Researcher: The target is the ribonuclease P protein component from Saganbacteria: MKNKEFEEVYNQGQRFYSTFFTFVVLRSDCFAWGFVISKKHGSAVCRNKIKRRLRSIVDKIKGSLSNPFRVIVIPKPGINKFKFGELVEKFIEATRKAKLIS

The starting antibody Fv, numbered sequentially along its heavy (HC) and light (LC) chains, is: VH: QVQLQESGGDLVKPGGSLRLSCAASGFDDDGDDMNWVRQAPGKGLEWLSSIFIFFGFTNYADSVKGRFTISRDNAKNSLYLQMNSLRAEDTAVYYCARTDNSIGEGPVLVYWGQGTLVTVSS VL: QSALTQPPSASGSPGQSVTISCTGTSSIIGNLNYLSWYQQHPGKAPKLMIYEVSKRPSGVPDRFSGSKSGNTASLTVSGLQAEDEADYFCSSLGTNDRWVFGGGTKLTVL

Modeller: All structures and outcomes here are computed predictions, untested by experiment.

Researcher: How does binding shift, if at all, with HC D29N/LC T95N?

Modeller: It is predicted to shift upward, making this mutant the incumbent. Neutral HC N29 keeps its hydrogen bond to target S38 but loses those to the target's K39 and K40 backbone. Neighbouring HC D28 gains a salt bridge with K40, which may compensate. LC 95 makes no steady contact either way.

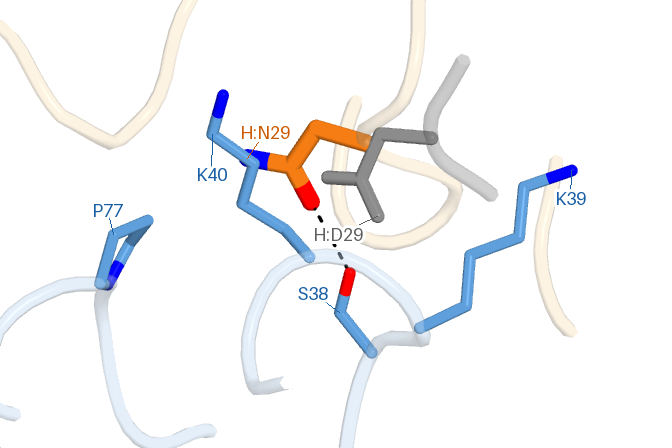
HC D29N near target S38, K39 and K40, with the old side chain gray, the new orange and the target blue. These views use one predicted model apiece and draw its polar contacts as dashes; the discussion ignores those that don't recur across predictions.

Researcher: I'm worried HC F54L/E105P might wreck binding. Should I be?

Modeller: Yes, predicted binding worsens greatly, and no reliable pose emerges. In the incumbent, HC F54 rests against target V36 and S38, while HC E105 bonds with target T19, K76 and K97. Proline removes the charge and may distort the loop.

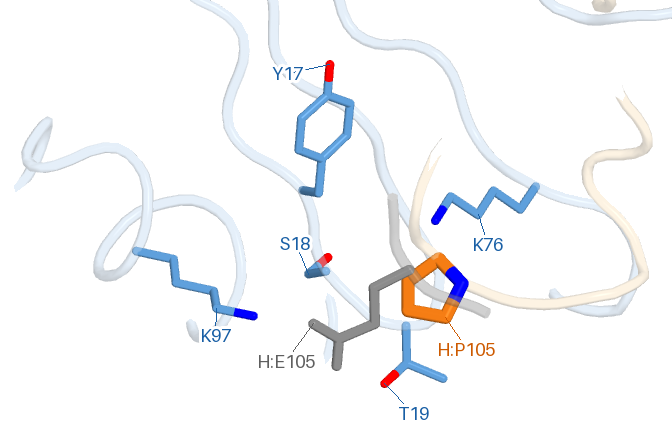
HC E105P laid onto the incumbent's pose, near target T19, K76 and K97.

Researcher: Would HC G106M/P107L be preferred over the incumbent?

Modeller: No, the incumbent is expected to bind far better. Methionine settles against target Y17, but leucine gives up proline's contact with that ring. Losing proline's rigidity may also matter.

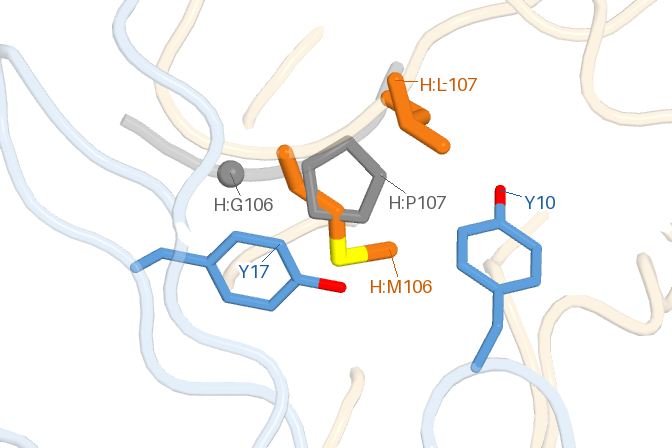
HC G106M/P107L near target Y10 and Y17.

Researcher: Say what HC F52G/HC G104Y/LC D97S does to the interaction.

Modeller: It greatly loosens the modelled interaction. HC 52 loses the ring that lies against target Y10 and V36, HC 104 loses its backbone hydrogen bond to target K76, and LC 97 trades a salt bridge with target R15 for a hydrogen bond. Any of these could contribute.

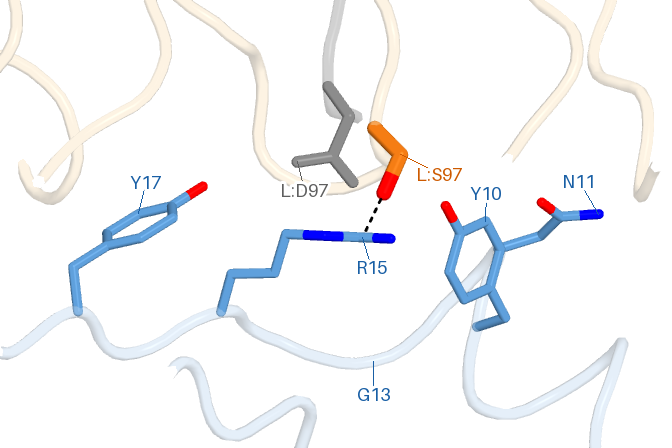
LC D97S near target N11 and R15.

Researcher: How does binding shift with HC D28I/D33N/F54G?

Modeller: Sharply downward, in the prediction. Isoleucine cannot keep the salt bridge to target K40, and glycine abandons target V36 and S38. HC N33 still hydrogen-bonds to target Y10, so the other changes seem likelier causes.

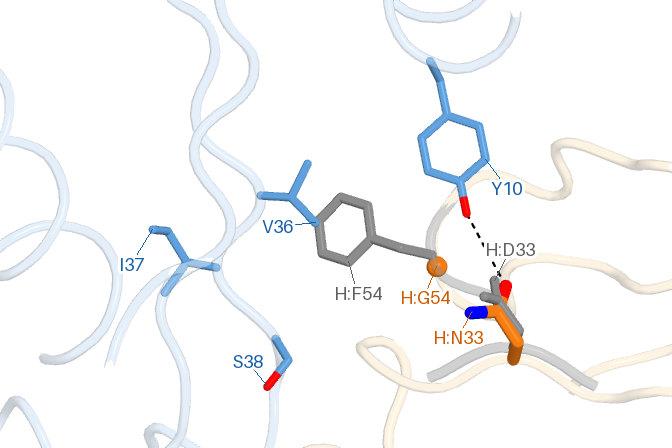
HC D33N/F54G near target Y10, V36 and S38.

Researcher: Should I worry about HC F55M/E105Y?

Modeller: Yes, binding is predicted to be much weaker, with no trustworthy pose. The changes remove an aromatic ring from beside target F6 and V36 and replace an acid near target T19 and K97 with a bulky ring. Either might spoil the fit.

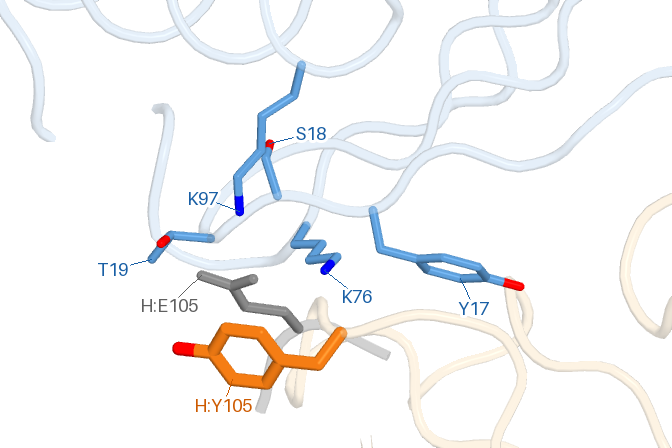
HC E105Y near target S18, T19 and K97.

Researcher: Would HC D30L/F57L engage the target better than the incumbent?

Modeller: No, the predictions strongly favor the incumbent and cannot place this mutant reliably. HC D30 normally hydrogen-bonds to the target's K39 backbone, and HC F57 lies across target F6, E7 and Y10. Leucine offers neither a polar side chain nor a flat ring.

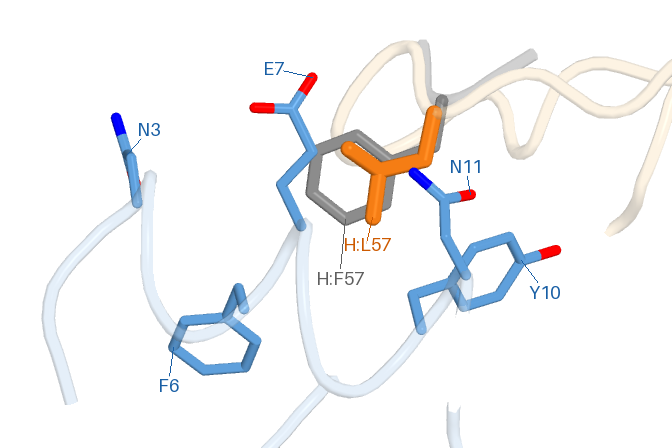
HC F57L near target F6, E7 and Y10.

Researcher: Say what HC F54L/HC G106A/LC D97N does.

Modeller: It tightens the predicted interaction, and all three changes carry forward. Alanine's methyl rests on target Y17, which glycine only grazes. LC N97 loses the salt bridge to target R15 but stays against it and hydrogen-bonds to target N11. The HC T58 backbone also bonds to target E7 and N11. These gains may outweigh HC L54's fainter contact around target V36.

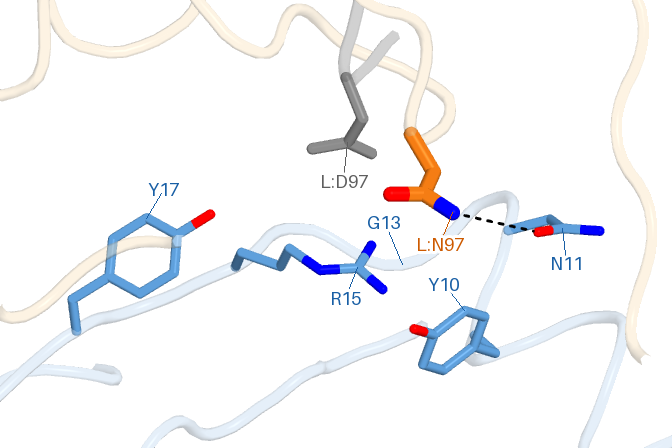
LC D97N near target N11 and R15.

Researcher: Can you tell me how binding shifts with HC D30N/F57H?

Modeller: It is expected to fall steeply. HC N30 preserves the contacts with target K39, whereas histidine gains a hydrogen bond to target N3 but leaves target Y10. That suggests this helix prefers phenylalanine's larger, nonpolar ring.

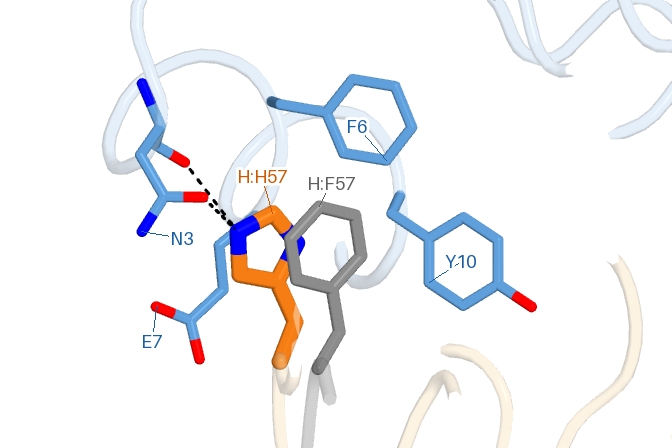
HC F57H near target N3, F6, E7 and Y10.

Researcher: I'm worried about HC D33G/N59S/A106L. Should I be?

Modeller: Yes, computed binding is far worse, and the pose is uncertain. Glycine removes the side chain that bonds to target Y10, serine shortens the one against target N11, and leucine may crowd target Y17.

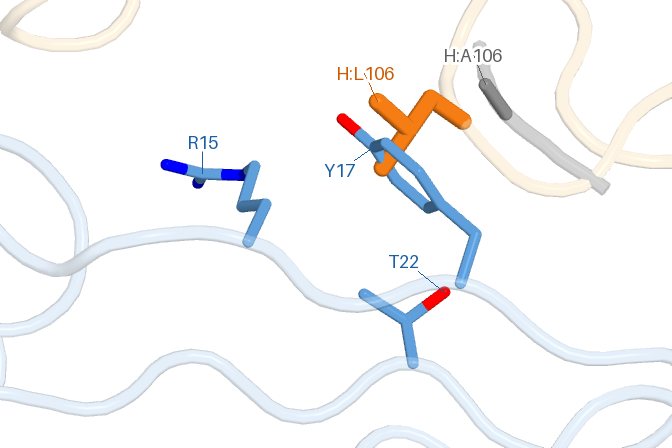
HC A106L laid onto the incumbent's pose, near target R15, Y17 and T22.

Researcher: Would HC G104Q/LC N97W be preferred?

Modeller: No, the incumbent is predicted to bind much better. Glutamine retains the backbone bond to target K76. Tryptophan reaches target Y10 but forfeits the hydrogen bond to target N11, which also loses contact with HC N59. Bulk may be a poor substitute for that polar fit.

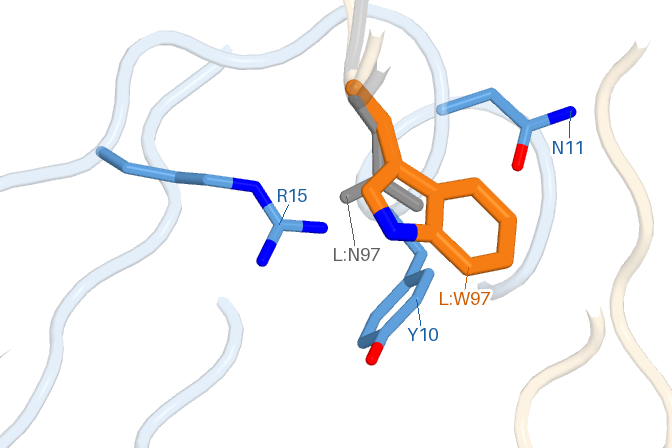
LC N97W near target Y10, N11 and R15.

Researcher: Say what HC F57R/LC N96Q does to the interaction.

Modeller: It loosens it severely in the model, leaving no dependable pose. LC N96 only brushes target N11 in the incumbent, so the likelier problem is a charged arginine against the target's F6 and Y10 rings.

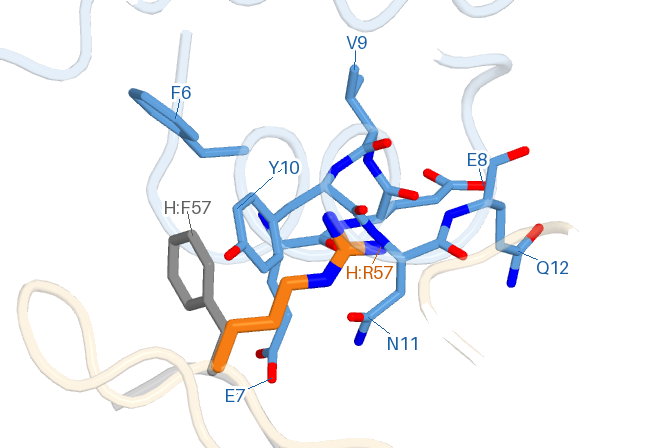
HC F57R laid onto the incumbent's pose, near target F6, E7 and Y10.

Researcher: Does binding shift with HC E105M/LC N97Q?

Modeller: It shifts downward in the prediction. Methionine keeps the contacts with target S18 and K76 but loses the salt bridge to target K97. The longer LC Q97 hydrogen-bonds to target R15 instead of N11. Their effects cannot be separated.

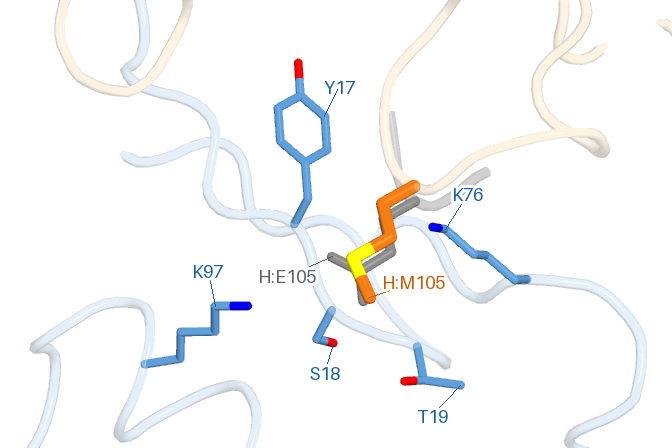
HC E105M near target S18, K76 and K97.

Researcher: Should I fear that HC F52W/F57H/A106K wrecks binding?

Modeller: Yes, predicted binding deteriorates greatly, and the pose shifts. Tryptophan meets target R15, V24 and I74 instead of Y10 and V36, while histidine only skims target Y10 and N11. Lysine still contacts target Y17. Reshaping the aromatic cluster probably displaces the antibody.

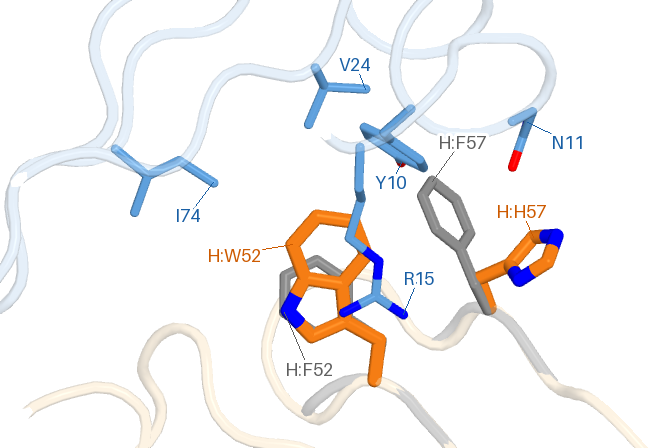
HC F52W/F57H near target Y10, R15, V24 and I74, with the old binder laid onto the new pose.

Researcher: Would HC G31L/E105D be preferred over the incumbent?

Modeller: Yes, it is expected to bind better and becomes the incumbent. Where glycine hardly reaches target S38, leucine nestles against target H41 and P77, plausibly adding useful nonpolar contact. The shorter HC D105 keeps target S18 and K76 but loses the K97 salt bridge, so that bridge appears dispensable here.

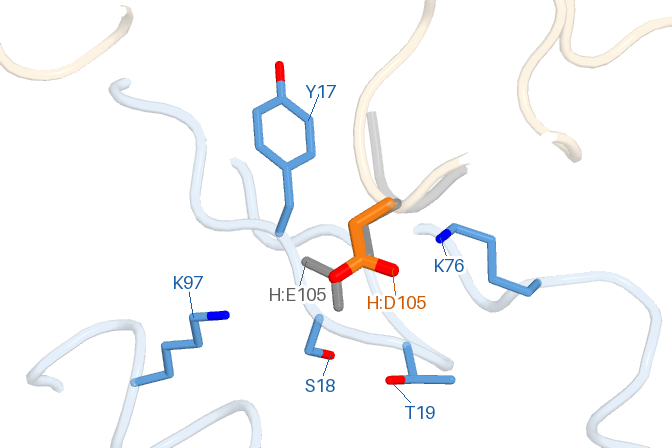
HC E105D near target S18, K76 and K97.

Researcher: Say what HC F57Y/A106L does.

Modeller: It greatly weakens the modelled interaction and produces a different pose. Tyrosine now sits by target D59 and K60, and leucine by target R52, R53 and F84. The original sites, around target Y10 and Y17, may lack room for one or both larger side chains.

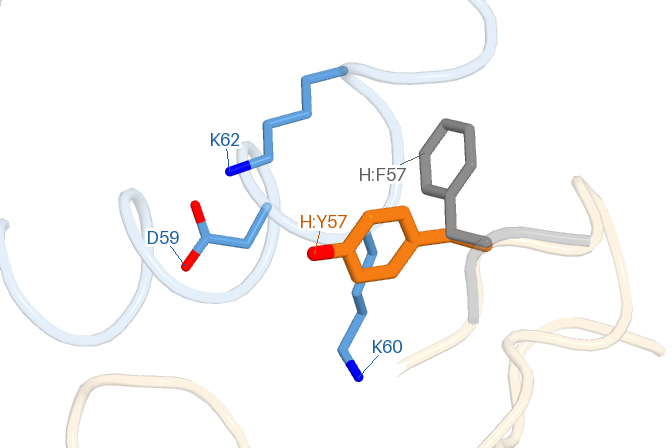
HC F57Y near target D59 and K60, with the old binder laid onto the new pose.

Researcher: How does binding shift with HC D30N/N59Y?

Modeller: Far downward, by prediction, with no credible pose to show why. In the incumbent, HC D30 bonds to target S38 and HC N59 touches target N11. Asparagine at HC 30 preserves contacts in an earlier mutant, so tyrosine's bulk is a tentative suspect.

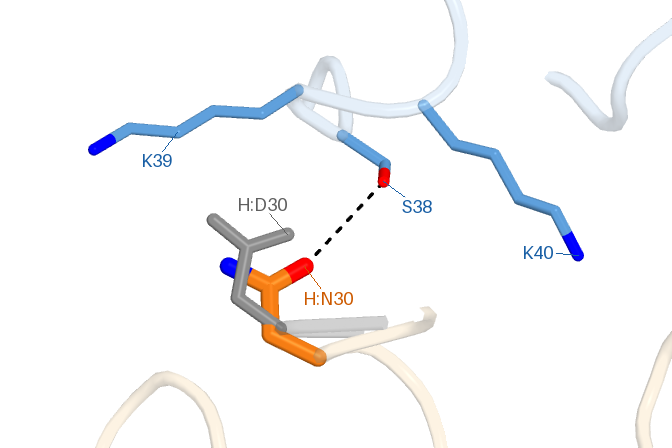
HC D30N near target S38, K39 and K40.

Researcher: Is HC N29S/G104D cause for worry?

Modeller: Yes, binding is predicted to worsen greatly. Serine still touches target K40. HC D104 gains a backbone bond to target K76, but HC D105 loses its own, along with target S18, and HC A106 leaves target Y17. Replacing the flexible glycine may rearrange this loop.

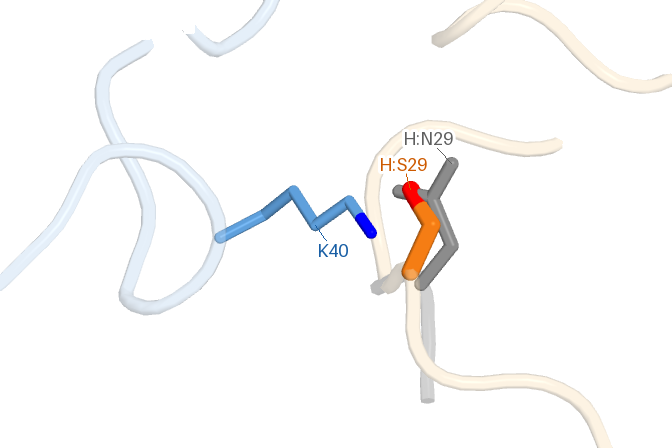
HC N29S near target K40.

Researcher: Which design is best overall?

Modeller: The one carrying HC D29N/G31L/F54L/E105D/G106A and LC T95N/D97N. It has a confidently modelled interface and is predicted to bind far better than the start: VH: QVQLQESGGDLVKPGGSLRLSCAASGFDNDLDDMNWVRQAPGKGLEWLSSIFILFGFTNYADSVKGRFTISRDNAKNSLYLQMNSLRAEDTAVYYCARTDNSIGDAPVLVYWGQGTLVTVSS VL: QSALTQPPSASGSPGQSVTISCTGTSSIIGNLNYLSWYQQHPGKAPKLMIYEVSKRPSGVPDRFSGSKSGNTASLTVSGLQAEDEADYFCSSLGNNNRWVFGGGTKLTVL

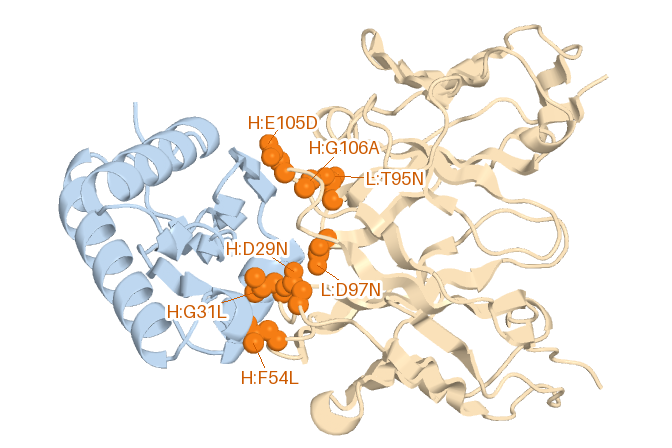
The final complex, with the target pale blue, the binder pale orange and side chains that differ from the start as orange spheres.

Researcher: What does this target want from a binder?

Modeller: The predictions favor phenylalanines at HC 52, 55 and 57 covering target F6, Y10 and V36, with HC D33 hydrogen-bonding to Y10. Target Y17 suits compact HC A106 and P107 alongside aromatic LC Y34, while target H41 and P77 accommodate a leucine at HC 31.

Around these, they favor polar partners: acidic HC D28 for target K40, HC D30 for target S38, the short amide LC N97 and the HC T58 backbone for target N11, and the HC D105 backbone for target K76.

They argue against replacing HC F52, F57 or G104, or enlarging HC 106 beyond alanine. Every mutant combines changes, so each single-position preference remains an inference.